# Fitting a nanobody to a Rhizobium DUF6950 protein

A phenylalanine on a β-strand marks this site on a DUF6950 domain-containing protein from Rhizobium. Around it lie leucines, loop prolines, a lysine and a helix near the N-terminus. Every structure here is computed, and every binding outcome is inferred from those structures rather than measured.

Target sequence: MTSLSEYAALPHRWVWGGMGGDDCTTFCARWVEEVTGTNPIGNFIGTYSTREEANAIIALLGGIERMIDDGLARMGISRTDDPQPGDIGLISAPVGFEASGITQKQIPAIRFGPLWLAMSARGPVAKQATHSAAWRIS

Starting nanobody: QVQLQESGGGLVQPGGSLRLSCAASGDVFRIVIMGWYRQSPGKQRELVATITLGIGTDHVYSVKGRFTISRENAKNAWYLQMNSLKPEDTGVYYCHAWDSSDRDSWGQGTQVTVSS

Predicted starting complex, target first:
Amino acid sequence: MTSLSEYAALPHRWVWGGMGGDDCTTFCARWVEEVTGTNPIGNFIGTYSTREEANAIIALLGGIERMIDDGLARMGISRTDDPQPGDIGLISAPVGFEASGITQKQIPAIRFGPLWLAMSARGPVAKQATHSAAWRIS
Amino acid sequence: QVQLQESGGGLVQPGGSLRLSCAASGDVFRIVIMGWYRQSPGKQRELVATITLGIGTDHVYSVKGRFTISRENAKNAWYLQMNSLKPEDTGVYYCHAWDSSDRDSWGQGTQVTVSS
């Protein structure tokens, strides 16, 4: 099992749809798979390859928060008010993320000590951010 | 375990500069995040700056542009350069480390007072 720090250090590359790389959603989903053995969006991996297609899937599923909540709930994963390292959260997109094609105001991220680890076009970054929702992984 | 010791605090006039130092000992090679926090009287401790190690190159993050975190060697020491200090910067400054075993380590704190 890969630790969180080892996962963060892997050579992640930006790829919409998560085939041969990761976007902001698949980055977090693969971490959930690393911890639990099941990818919460496995049915969507490789089914889209553009920002527009990703946004359409998110919209179809009721928005980013509902998509995450429903996906994790099917795995028995519940919300938490006190995220711990390794937990998933929904954070305000950090400044500069729109350059990577991320147009959502909120993005999924992994709690990383006192920071949030999120996938950007230039790889993972850890920054302070406010979260609007979080889920206890494990 | 990692043990942390701050130094460099003191009294400084508005507009002045101070450089805080954090010396680390123990399992320093397990450190993933190096940081500085501050606490003013009656307020909660707040993040000032961090360096995150091991995600490609080191990632530096600072909440205020007047403050810069840096490290000198491996994982043994890091610094906070504080420029253009204002009275609201007065408080106790703590160094912090978060390691690969999900352990937090804190220094004892060093007082910074910005007053004419």

Numbering runs sequentially along each chain, not by an antibody scheme. Mutations are always in the binder, and the parent is the best design so far. Initially, the binder's V32, I33, I55 and W98 all rest against the target's F112.

## G54M, I55L and S100P

Imagine a variant differing from the parent only by G54M, I55L and S100P: how does its affinity compare? It is predicted to be far lower.

In the parent, CDR2's I55 lies against the target's A8, F112 and P124, while G54 and CDR3's S100 graze the target helix. The variant has no reliable pose. Crowding or backbone strain could be responsible, but no mutation can be singled out.

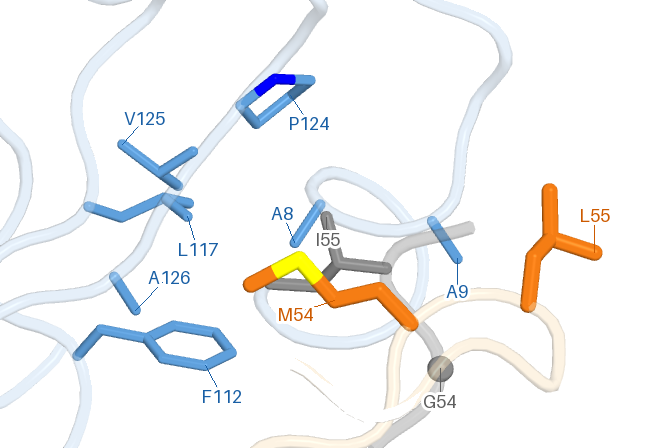
I55L and G54M are laid onto the parent's pose near target A8, A9, F112 and P124, with old side chains gray, new ones orange and target residues blue. The close-ups each come from a single predicted structure, whose polar contacts are dashed; the description keeps to bonds found in a majority of the models.

## V32L, M34L and D102Y

Which way does binding move with V32L, M34L and D102Y? Predicted binding improves, and this variant becomes the parent.

In CDR1, position 32 trades the target's F112 for S5, while position 34 makes no lasting contact before or after. CDR3's Y102 keeps the aspartate's contact with target P85 and adds L4. An aromatic ring plausibly suits these nonpolar neighbours better than a carboxylate, though the credit is shared.

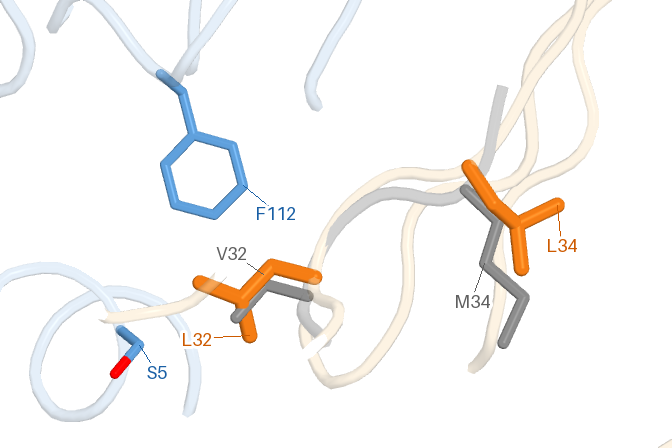
V32L and M34L appear with target S5 and F112.

## L32Q, I33T and Y102D

Do L32Q, I33T and Y102D bring a gain in affinity? No, predicted affinity falls sharply.

No dependable pose emerges. The parent's I33 nestles against target F112, P114 and L115, and its Y102 against L4 and P85. Smaller, more polar replacements probably cover these greasy surfaces poorly.

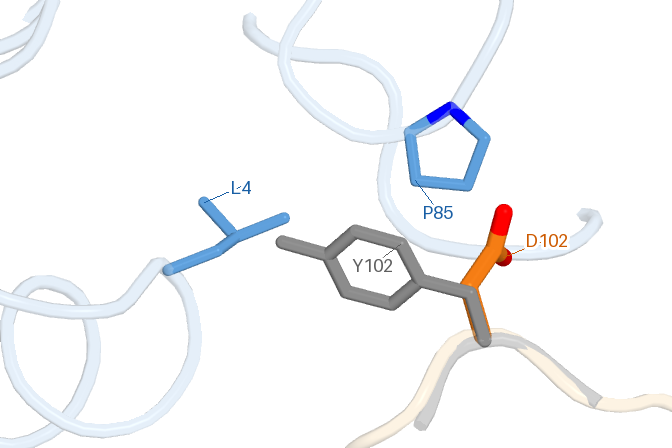
Y102D is laid onto the parent's pose beside target L4 and P85.

## F29P, L32D and S100D

How do F29P, L32D and S100D alter the interaction? It is enhanced in the prediction, and these mutations are carried forward.

Where L32 only touched the target's S5, D32 hydrogen-bonds to it, a natural pairing of carboxylate and hydroxyl. Positions 29 and 100 stay clear of the target. Elsewhere, binder D58 gains a salt bridge to target K127, although several packing contacts lapse. The polar links may explain the gain, but no mutation is isolated.

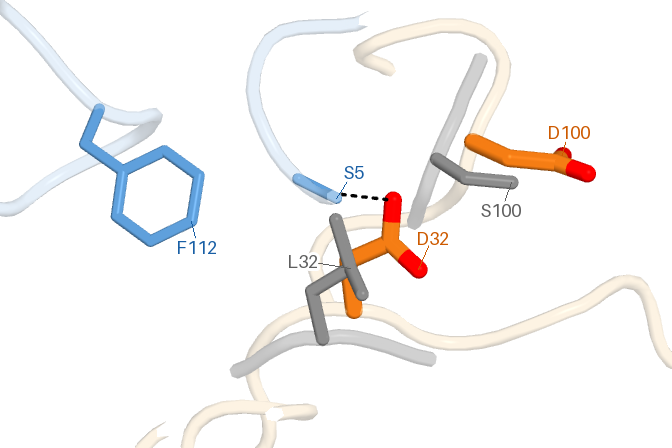
L32D and S100D appear with target S5 and F112.

## I33V, H96V and W98L

How would a version carrying I33V, H96V and W98L compare? Its expected affinity is much lower.

In the parent, CDR3's W98 spans target P85, F112, G113 and P114, with binder H96 and I33 on the same patch. All three side chains shrink and the pose becomes uncertain, suggesting too little remains to cover it.

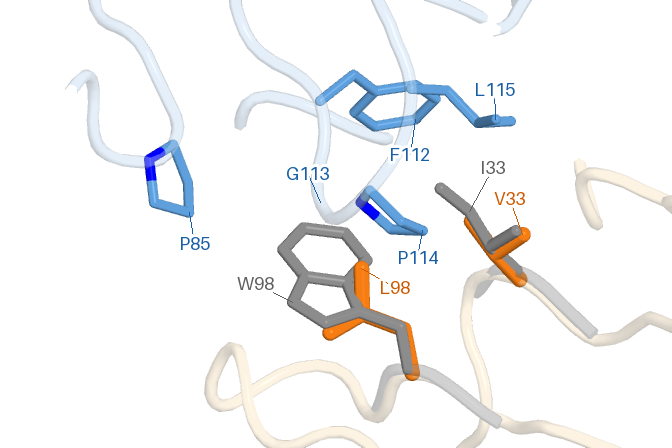
W98L and I33V are laid onto the parent's pose near target P85, F112, P114 and L115.

## L53P

In which direction does L53P shift binding? The predicted shift is upward, making this the new parent.

Neither residue at this CDR2 position steadily touches the target. Yet binder R30 gains a hydrogen bond to target S5, D32 reaches F112, and I33 replaces H96 and W98 against P114. Proline restricts the backbone, so it may act indirectly by shaping the loop.

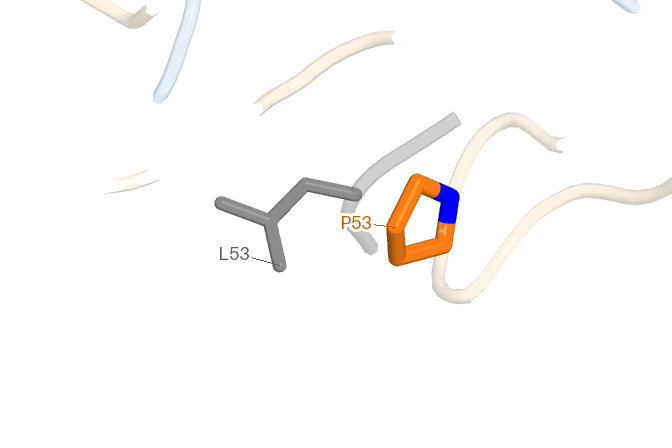
L53P is shown, with no target residue close enough to draw.

## I33F, D58V and W98L

Is the combination of I33F, D58V and W98L affinity-raising? No, modelled affinity drops steeply.

F33 still meets target F112 and P114 but leaves L115. V58 touches L115, giving up the aspartate's salt bridge to K127 and hydrogen bond to the Q128 backbone. L98 merely brushes G113. Both polar and nonpolar anchors suffer, and either loss could matter.

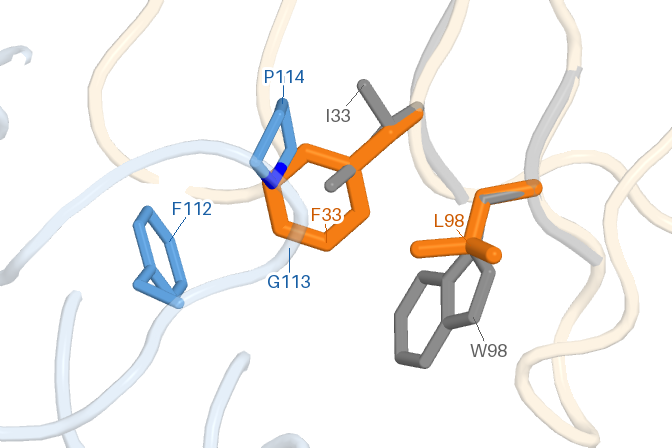
I33F and W98L appear near target F112, G113 and P114, with the old binder laid onto the new pose.

## D32L, W98Y and D100N

What do D32L, W98Y and D100N do to the interaction? It is predicted to be greatly diminished.

L32 cannot hydrogen-bond to target S5, and binder R30 loses its bond there too. Y98 keeps G113 but lets go of P85 and F112, so a single ring seems too small. Position 100 loses only a glancing touch on S5.

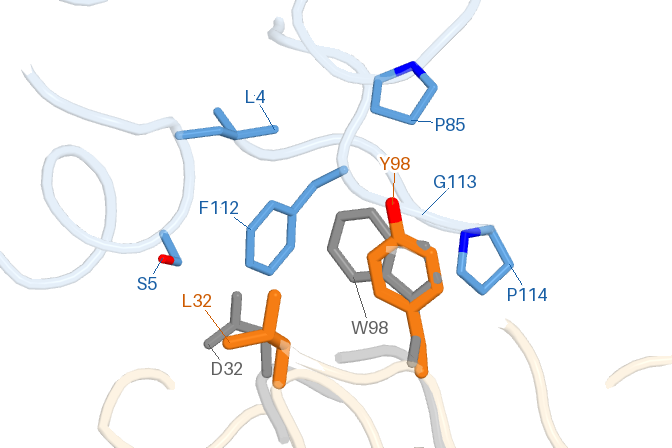
W98Y and D32L appear with target S5, P85, F112 and G113.

## D32L, P53L and W98Y

Suppose the parent takes D32L, P53L and W98Y: where does its affinity stand? It is predicted to be lower.

The hydrogen bonds to target S5 vanish again, and Y98 reaches G113 and P114 but misses P85 and F112. L53 stays off the target. The decline is milder than the previous variant's despite losing the proline, which the contacts do not clearly explain.

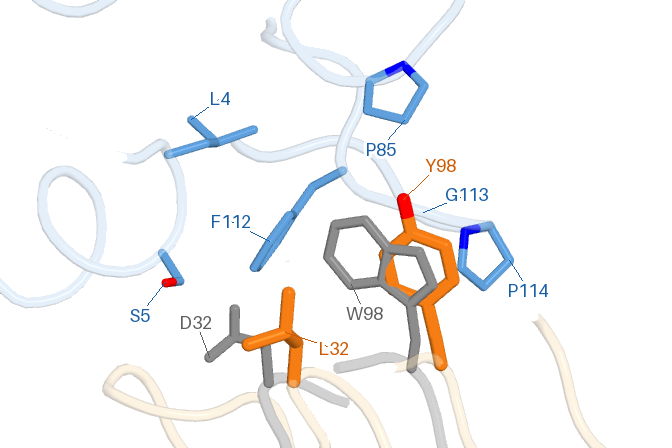
W98Y and D32L are shown near target S5, P85, F112 and P114.

## D58N, W98R and D100E

Where does binding go with D58N, W98R and D100E? It deteriorates badly in the model.

No trustworthy pose is found. N58 lacks the charge that paired with target K127, and R98 brings a charge to the position facing nonpolar P85 and F112. Both seem likelier causes than the change at peripheral position 100.

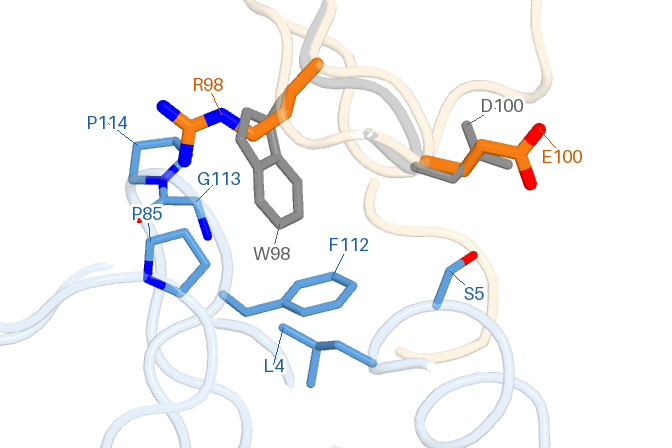
W98R and D100E are laid onto the parent's pose near target S5, P85 and F112.

## W98L

Is W98L alone a gain-of-affinity mutation? No, it greatly reduces predicted affinity.

Leucine retains target G113 but loses P85 and F112, and binder Y102 slips off L4. Hydrophobicity is apparently not enough: the broad indole seems necessary to span this patch. This mutation could by itself account for the earlier declines that included it.

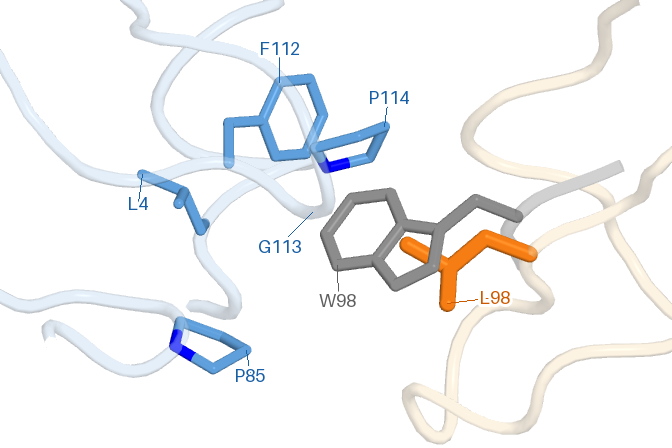
W98L appears with target L4, P85, F112 and G113.

## R30Q, D32S and I33S

How is the interaction affected by R30Q, D32S and I33S? The prediction has it much weakened.

Q30 loses the hydrogen bond to target S5. S32 keeps its own but leaves F112, and S33 only skims F112 and L115. A surviving bond to S5 apparently cannot offset these CDR1 losses.

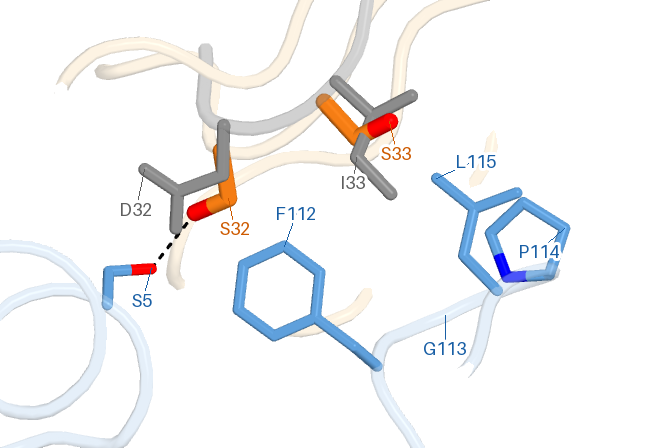
I33S and D32S appear with target S5, F112, P114 and L115.

## T52E

If only T52E is introduced, how does affinity compare? Computed affinity is far lower.

CDR2's T52 fits against the target's F112 and A126, and with glutamate no convincing pose remains. A longer, charged side chain probably cannot be accommodated in this nonpolar spot.

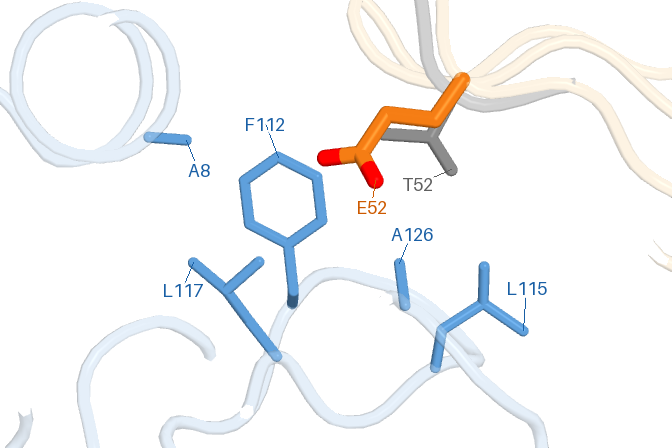
T52E is laid onto the parent's pose near target F112, L115 and A126.

## I33L, T50Y and Y102M

What direction does binding take with I33L, T50Y and Y102M? It is predicted to go sharply downward.

Locally, little looks amiss. L33 keeps isoleucine's partners, CDR2's Y50 adds a hydrogen bond to the target's A126 backbone, and M102 adds target W31. However, the pose shifts, pulling binder T52 off A126 and D58 out of its packing with K127. The bulky tyrosine may wedge the surfaces apart, though it is not tested alone.

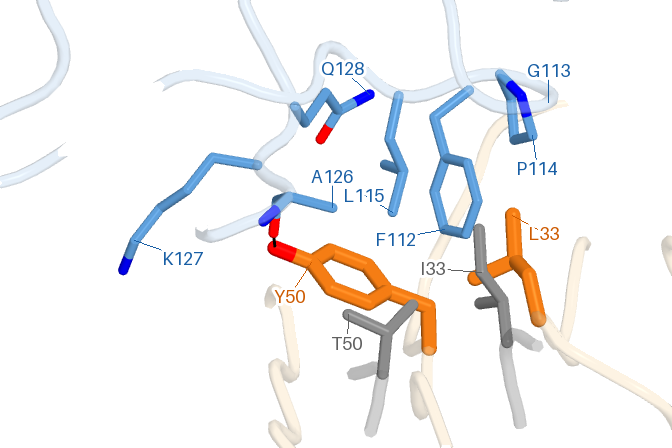
I33L and T50Y appear with target F112, L115, A126 and K127.

## D32H, T52R and Y102R

Do D32H, T52R and Y102R raise affinity? No, they are predicted to lower it greatly.

The nanobody adopts a different pose. H32 moves from target S5 and F112 to P11. R52 forms a salt bridge with target D22 but sits near the target's R30, while R102 approaches its R122. The original nonpolar patches probably suit arginine poorly, and the new pose puts like charges together.

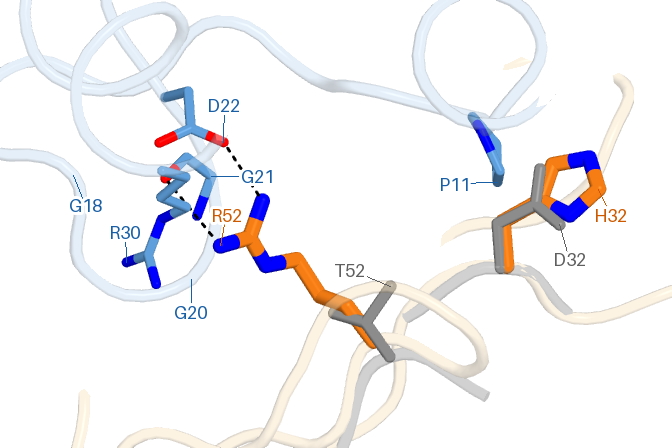
T52R and D32H appear near target P11, G21, D22 and R30, with the old binder laid onto the new pose.

## What this target favors

The best design is the L53P variant, which carries F29P, V32D, M34L, L53P, S100D and D102Y relative to the start. Its modelled interface is confident, and its predicted binding is far better than the starting design's.

Final sequence: QVQLQESGGGLVQPGGSLRLSCAASGDVPRIDILGWYRQSPGKQRELVATITPGIGTDHVYSVKGRFTISRENAKNAWYLQMNSLKPEDTGVYYCHAWDDSYRDSWGQGTQVTVSS

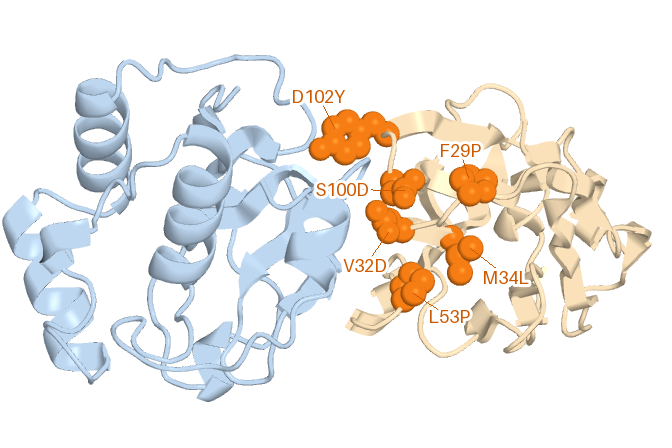
The final complex shows the target in pale blue, the binder in pale orange and side chains that differ from the start as orange spheres.

The predictions favor surrounding the target's F112 with tryptophan at binder position 98, isoleucine at 33 and a compact, uncharged threonine at 52. Around this core, they favor binder Y102 against target L4 and P85, R30 and D32 hydrogen-bonding to S5, and D58 pairing with K127. Proline at 53 appears to help without touching the target.

Single mutations support W98, T52 and P53 most directly, while the other preferences rest on combined changes. The models argue against shrinking 98, placing long, charged side chains at 52, making 33 polar or neutralizing 58. They also caution against added bulk that gains local contacts while displacing the binder.